# Reshaping a minibinder for PduU

A lone tryptophan sits in a loop of this site on the propanediol utilization protein PduU, sharing the surface with threonine-rich strands and helical leucines. The design facing it is a three-helix minibinder of 63 residues. Every structure here is modeled, and every verdict on binding is a prediction computed from the modeled interface, with nothing measured.

Target sequence: MKPCGDRWWRDNGKTTDNGSHDSGIRAGKQVTLAHLIANPGKDLFKKLGLQDAVSAIGILTITPSEASIIACDIATKSGAVEIGFLDRFTGAVVLTGDVSAVEYALKQVTRTLGEMMQFTTCSITRT

Starting binder: SVDLIIEIIISSFSKEELKELIPEIEEVIEELEEEDQDDESIRNSLDFHKELLRRLKEAVANN

Modelled complex:
């Protein structure tokens, strides 16, 4: 599994007097996990209180935690996904929908946060 | 809840993937600790990732 995207947080950064990192440009603005669960088990849907008959679950964890609200807006505007769970205090988001819709939504969230809001992003992992 | 989300994350990765995730989460924690701790969203993110890391290490160690 590849770590959360390429780390570009040092491209204009300047090390401090002992190699310490003093560029805070990317710290604290990250998609720290983006994961697709294709064909999740029925028990998982029940535990989450989610709609029956969906075929995929997407998980995002995002810092700072309040940015999860923005991610949900991006995801729901990207296509036919539902927000199964949002916890803006922890930055966790659960998406549900068809596999292709959830995958696309995860891609749009990571792309938009990375390109438009300067988040460090990560590769989407898949089960 | 936080506990349920962490359980879902852990259950969806293989043990090898969990091992690879640990250093990534450790780096996230280090970066968050460098941020303004008066910011509630930073503190919340830090608390979540610390608990995730604890659970990741526990899951890897229990096999």
């Amino acid at each position: 599994m590849k770590p959360c995207g390429d780390r570009w947080w040092r491209d204009n950064g300047k090390t401090t007097d002992n190699g310490s990192h003093d560029s805070g440009i990317r710290a604290g603005k990250q998609v720290t996990l983006a994961h697709l669960i294709a064909n999740p088990g029925k028990d998982l849907f029940k535990k989450l209180g989610l709609q029956d008959a969906v075929s995929a679950i997407g998980i995002l964890t995002i810092t700072p935690s309040e940015a999860s609200i923005i991610a949900c807006d991006i995801a729901t505007k990207s296509g036919a996904v539902e927000i199964g769970f949002l916890d803006r205090f922890t930055g966790a988001v659960v998406l549900t929908g068809d596999v292709s819709a959830v995958e696309y939504a995860l891609k749009q969230v990571t792309r938009t946060l990375g390109e438009m809001m300067q988040f460090t992003t990560c590769s989407i992992t898949r089960t | 809840s936080v506990d349920l989300i962490i359980e879902i994350i852990i259950s969806s990765f293989s043990k090898e993937e969990l091992k690879e995730l640990i250093p990534e989460i450790e780096e996230v924690i280090e970066e968050l600790e460098e941020e303004d701790q008066d910011d509630e969203s930073i503190r919340n993110s830090l608390d979540f990732h610390k608990e995730l890391l604890r659970r990741l290490k526990e899951a890897v160690a229990n096999n």

Each variant is built on the working design, meaning the best so far, and compared with it.

## S to G at position 41

Binder S41 lies in helix 3. Its contacts are unknown, since the starting design cannot be placed reliably on PduU. What does glycine here do to affinity?

Prediction: It raises it.

The backbone of G41 hydrogen-bonds to the backbone of target S65. Having no side chain probably lets the two main chains approach closely. This becomes the working design.

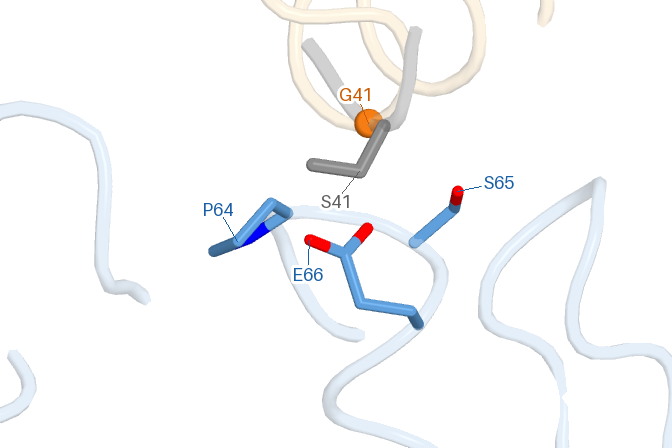
S to G at position 41 beside target P64, S65 and E66, with the old side chain gray, the new residue orange and target residues blue. Here and below, any dashes link polar atoms that lie close in one sampled model; the text follows the consensus of the predictions, so the two can differ.

## V to A at position 2, S to E at position 11

In helix 1, binder V2 grazes target T90, and S11 has no consistent partner. Do alanine and glutamate leave the target bound more firmly?

Prediction: Yes, more firmly.

E11 forms a salt bridge with target K47, while A2 brushes target D87 and T90. The charge pair is a plausible contributor, though neither replacement is tested alone. Both carry forward.

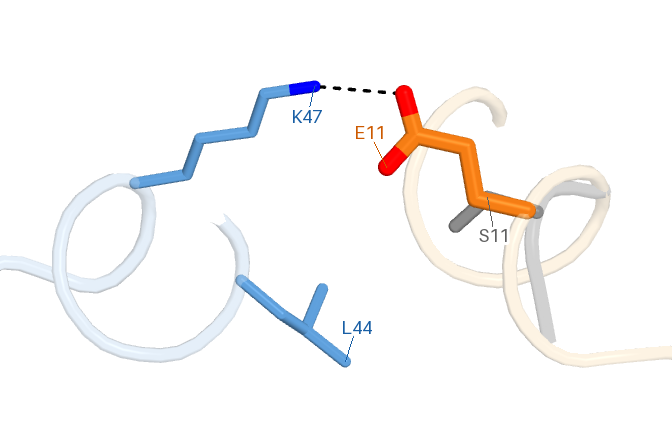
S to E at position 11, with target L44 and K47.

## S to T at position 12, V to F at 28, F to Y at 48

Binder S12, in helix 1, rests on target I37 and makes a backbone hydrogen bond to target T127. V28 in helix 2 meets target T32, and F48 in helix 3 covers target T61 and T90. Will the target be bound less tightly after these replacements?

Prediction: Yes, far less tightly.

No reliable pose emerges. Each replacement adds bulk at an existing contact, so crowding is a reasonable guess. The working design stays.

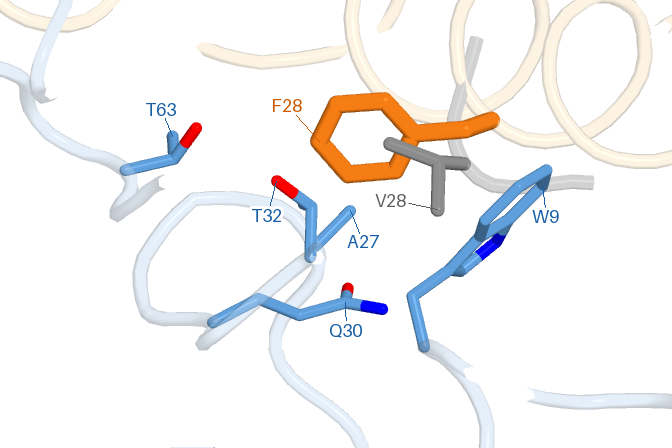
V to F at position 28, with target W9, Q30 and T32.

## G to V at position 41, N to V at position 44

In helix 3, binder G41 holds the backbone bond to target S65, and N44 skims target S65 and F89. Do two valines make the binder stickier?

Prediction: No, much less sticky.

The binder's placement becomes uncertain. Branched valine may obstruct the close backbone approach, but either replacement could be responsible. Neither is kept.

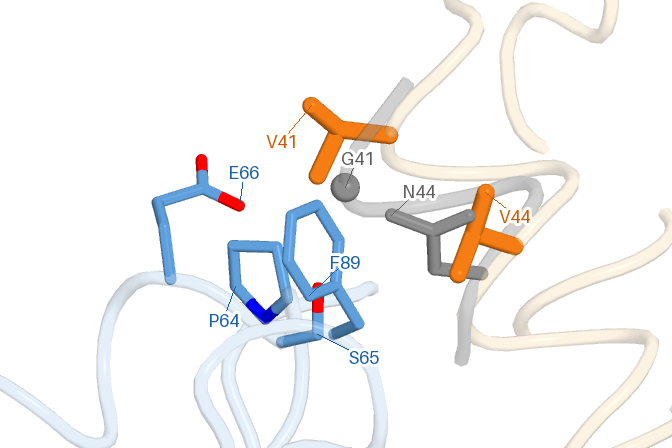
G to V at position 41 and N to V at 44, laid onto the earlier pose near target S65 and F89.

## F to R at position 13, F to Q at position 48

Binder F13, in a loop, lies against target L33 and H35, and F48 against target T61 and T90. Should a variant with arginine and glutamine bind worse?

Prediction: Yes, worse than the working design.

The binder adopts a different pose. R13 hydrogen-bonds to the target backbone at A38, N39 and T127, while Q48 bonds to target T32 and T61 and contacts target L33. These polar bonds apparently fail to repay the lost aromatic packing, and both phenylalanines stay.

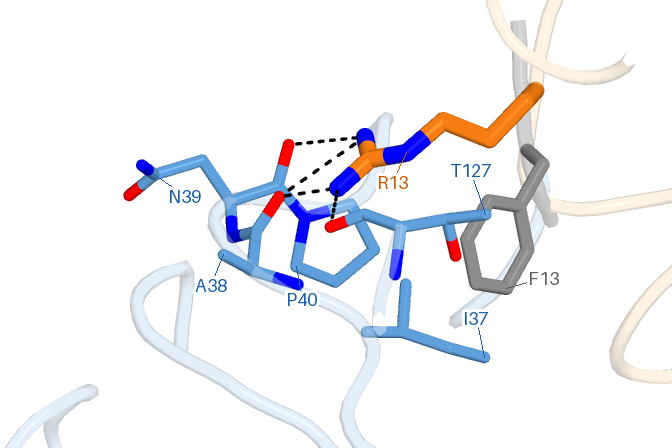
F to R at position 13, with the old binder laid onto the new pose near target A38, N39 and T127.

## I to N at position 42, H to T at position 49

In helix 3, binder I42 lightly touches target G28 and P64, while H49 both packs against and hydrogen-bonds to target T32. What do asparagine and threonine do to affinity?

Prediction: They lower it sharply.

There is no dependable pose to inspect. Threonine may be too short to stand in for histidine, and asparagine may suit a proline neighbor poorly. Both are dropped.

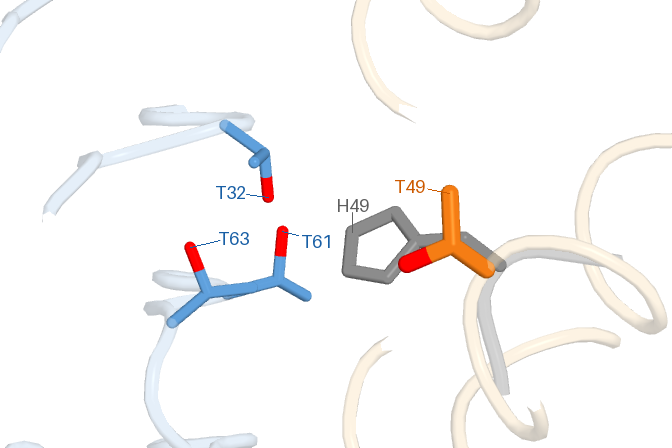
H to T at position 49, with target T32, T61 and T63.

## I to Y at position 9, E to L at 17, N to Y at 44

Binder I9, in helix 1, nestles against target L33 and I59. E17 in helix 2 grazes target R126 and T127, and N44 brushes target S65 and F89. Do these replacements leave the target held more firmly?

Prediction: No, far less firmly.

The binder no longer docks convincingly. Tyrosine might overfill the space at position 9, though the three effects cannot be separated. None is kept.

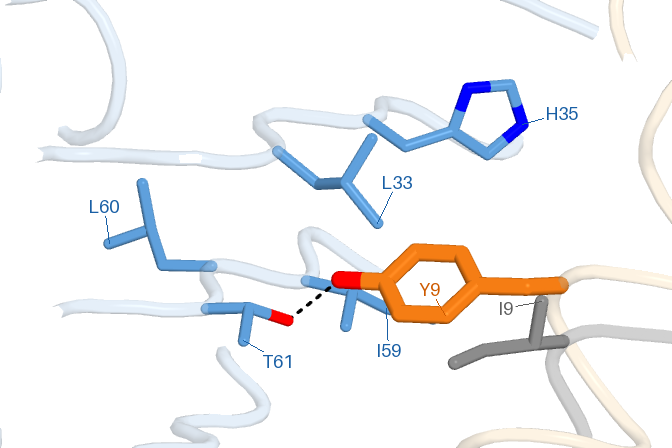
I to Y at position 9, with target L33, H35 and I59.

## E to Q at position 17, G to H at position 41

Binder E17 just reaches target R126 and T127, and G41 bonds to the backbone of target S65. Will the target be bound less tightly with glutamine and histidine?

Prediction: Yes, less tightly.

Q17 hydrogen-bonds to the backbone of target R126, but H41 only grazes target P64. Binder S45 moves its hydrogen bond from target S65 to T63, and binder L32 loses its packing on that threonine. Histidine plausibly pushes the backbones apart. The working design is unchanged.

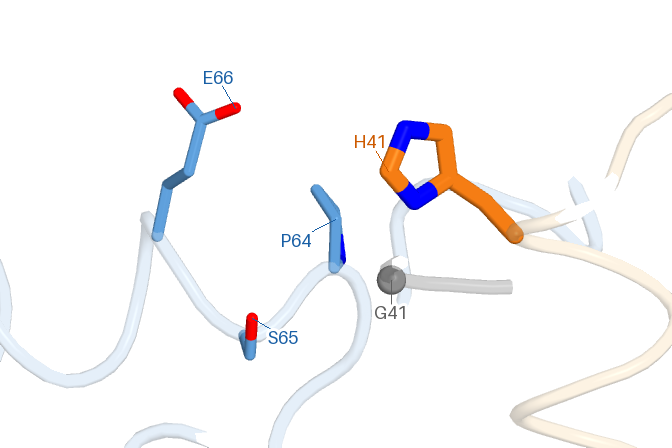
G to H at position 41, with target P64, S65 and E66.

## I to V at position 5

Binder I5, in helix 1, sits on target F85 and A92. Does the smaller valine make the binder stickier?

Prediction: No, about equally sticky.

V5 keeps both partners. Binder L4 gains contact with target F85 while binder I9 loses target L33, perhaps an even trade. The variant is not adopted.

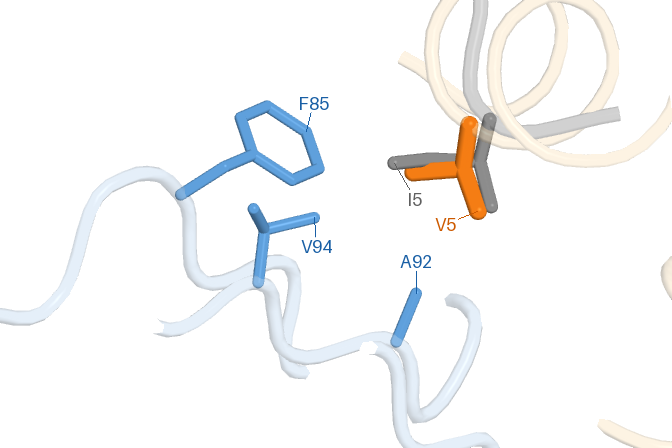
I to V at position 5, with target F85, A92 and V94.

## E to I at position 17

Binder E17 has only glancing contact with target R126 and T127. Should a variant with isoleucine here bind worse?

Prediction: Yes, worse than the working design.

I17 finds no lasting partner, although binder N44 now leans on target F89. The contacts explain little; glutamate may offer a longer-range attraction to the target arginine. E17 stays.

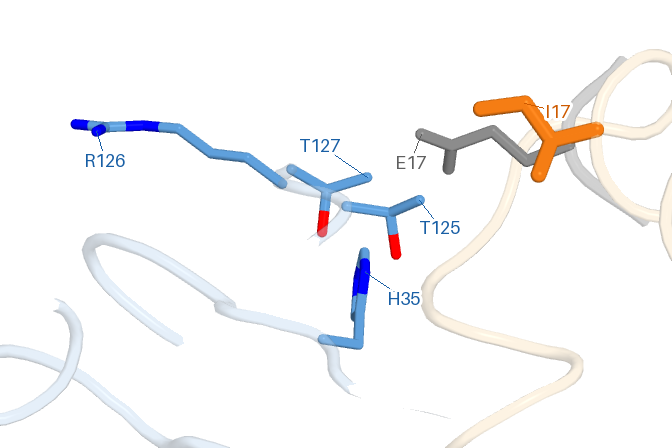
E to I at position 17, with target R126 and T127.

## E to D at position 35, I to V at position 42

Binder E35, in a loop, lies along target A27 and G28 and hydrogen-bonds to the latter's backbone. I42 skims target G28 and P64. What does shortening both side chains do to affinity?

Prediction: It lowers it.

D35 keeps the hydrogen bond but packs only against target A27, and V42 grazes only target P64. Thinner coverage of target G28 may outweigh a new bond from binder S45 to target T63. Neither replacement is kept.

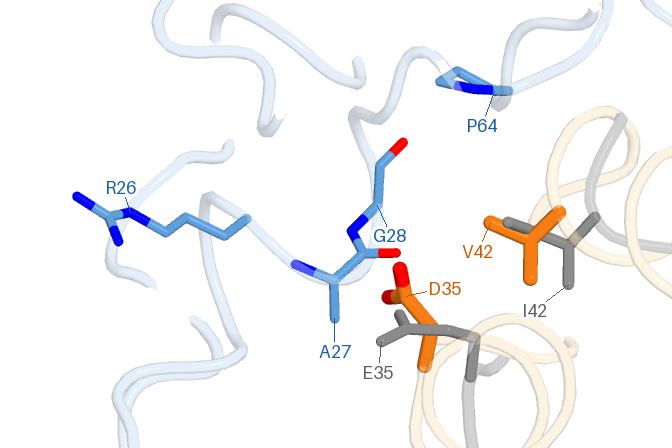
E to D at position 35 and I to V at 42, with target A27, G28 and P64.

## I to L at position 8

Binder I8, in helix 1, presses against target L44 and L48. Does leucine leave the target bound more firmly?

Prediction: Yes, more firmly.

L8 has the same partners, so the contacts alone do not explain the gain. Leucine branches farther from the backbone and generally favors helices, and either property could help. It joins the working design.

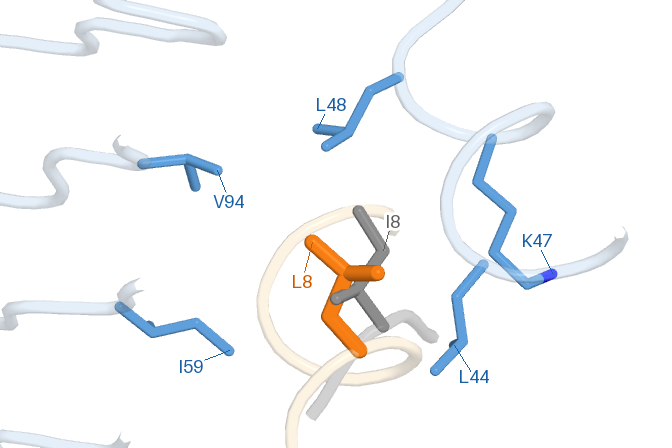
I to L at position 8, with target L44 and L48.

## I to V at position 5, P to I at 23, S to G at 45

Binder I5 contacts target F85 and A92, while P23 in helix 2 has no regular partner. S45 in helix 3 rests on target T63 and bonds to the backbone of target S65. Will the target be bound less tightly after these replacements?

Prediction: No, more tightly.

V5 keeps its partners, I23 has none, and G45 just brushes target T63. Binder N44 now hydrogen-bonds to target S65 and packs against target F89. Valine alone made little difference earlier, so removing proline may steady helix 2, or glycine may let helix 3 settle closer. All three carry forward.

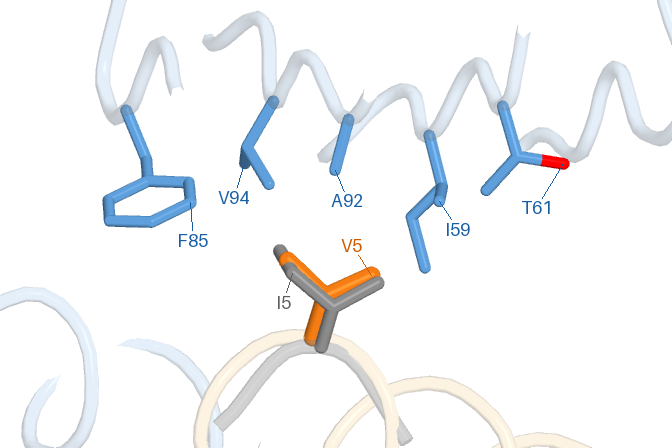
I to V at position 5, with target I59, F85 and A92.

## E to Q at position 35, N to G at position 44

Binder E35 lies against target A27 and G28, and N44 has its new contacts with target S65 and F89. Do glutamine and glycine make the binder stickier?

Prediction: Yes, stickier.

Q35 keeps the same packing, while G44 gives up the hydrogen bond and only skims target S65, F89 and T90. These contacts do not account for the gain, and neither replacement can claim it alone. Both enter the working design.

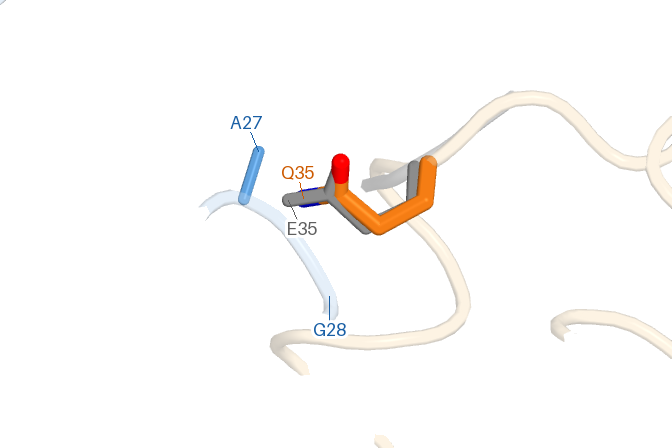
E to Q at position 35, with target A27 and G28.

## F to M at position 13

Binder F13 now contacts target L33, H35 and T125. Should the methionine variant bind worse?

Prediction: No, about the same as the working design.

M13 retains only target H35. A flexible hydrophobic side chain seems adequate here, but without a gain, F13 stays.

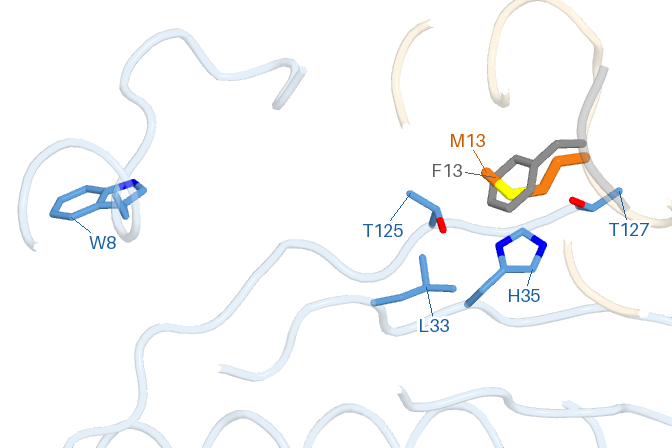
F to M at position 13, with target L33, H35 and T125.

## F to M at position 13, E to D at position 20

Binder F13 rests on target L33, H35 and T125, while E20 in helix 2 makes no sustained contact. What do methionine and aspartate together do to affinity?

Prediction: Nothing meaningful; affinity holds steady.

M13 again meets target H35, and D20 has no partner, which probably explains why shortening it matters little. Neither is kept.

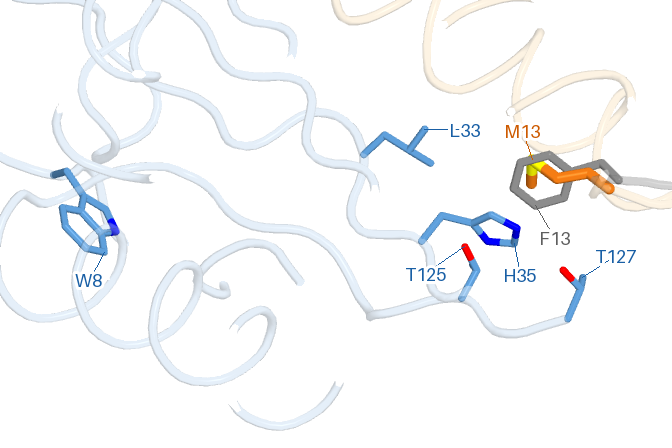
F to M at position 13, with target H35, T125 and T127.

## The final design

The best design overall is the one that adds Q35 and G44, and it is predicted to bind far better than the start, with a confidently modeled interface. It also carries the binder replacements A2, V5, L8, E11, I23, G41 and G45.

Final binder: SADLVIELIIESFSKEELKELIIEIEEVIEELEEQDQDDEGIRGGLDFHKELLRRLKEAVANN

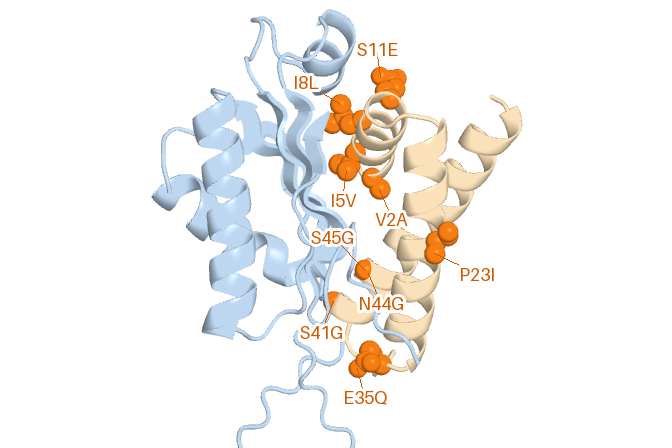
The whole final complex, with the target pale blue, the binder pale orange and side chains that differ from the start as orange spheres.

## What PduU wants from a binder

The predictions favor a hydrophobic face on helix 1. Binder L4 and V5 cover target F85, L8 meets target L44 and L48, and I9 meets target L33 and I59. Leucine is preferred to isoleucine at position 8, while position 5 accepts isoleucine or valine. Alongside, acidic E11 pairs with target K47, small S12 bonds to target H35 and T127, and position 13 takes phenylalanine or methionine.

On helix 3, they favor glycine at position 41, backbone to backbone with target S65. Glycines at binder positions 44 and 45 also fit, though each arrives with other replacements. Larger side chains complete the interface: binder Q35 and I42 around target G28, F48 on target T61 and T90, and V28 and H49 on target T32.

The predictions disfavor isoleucine in place of binder E17. Less certainly, because the replacements come in groups, they argue against extra bulk at binder positions 9, 12, 28, 41 and 48, shorter side chains at 35, 42 and 49, and trading the phenylalanines for polar residues.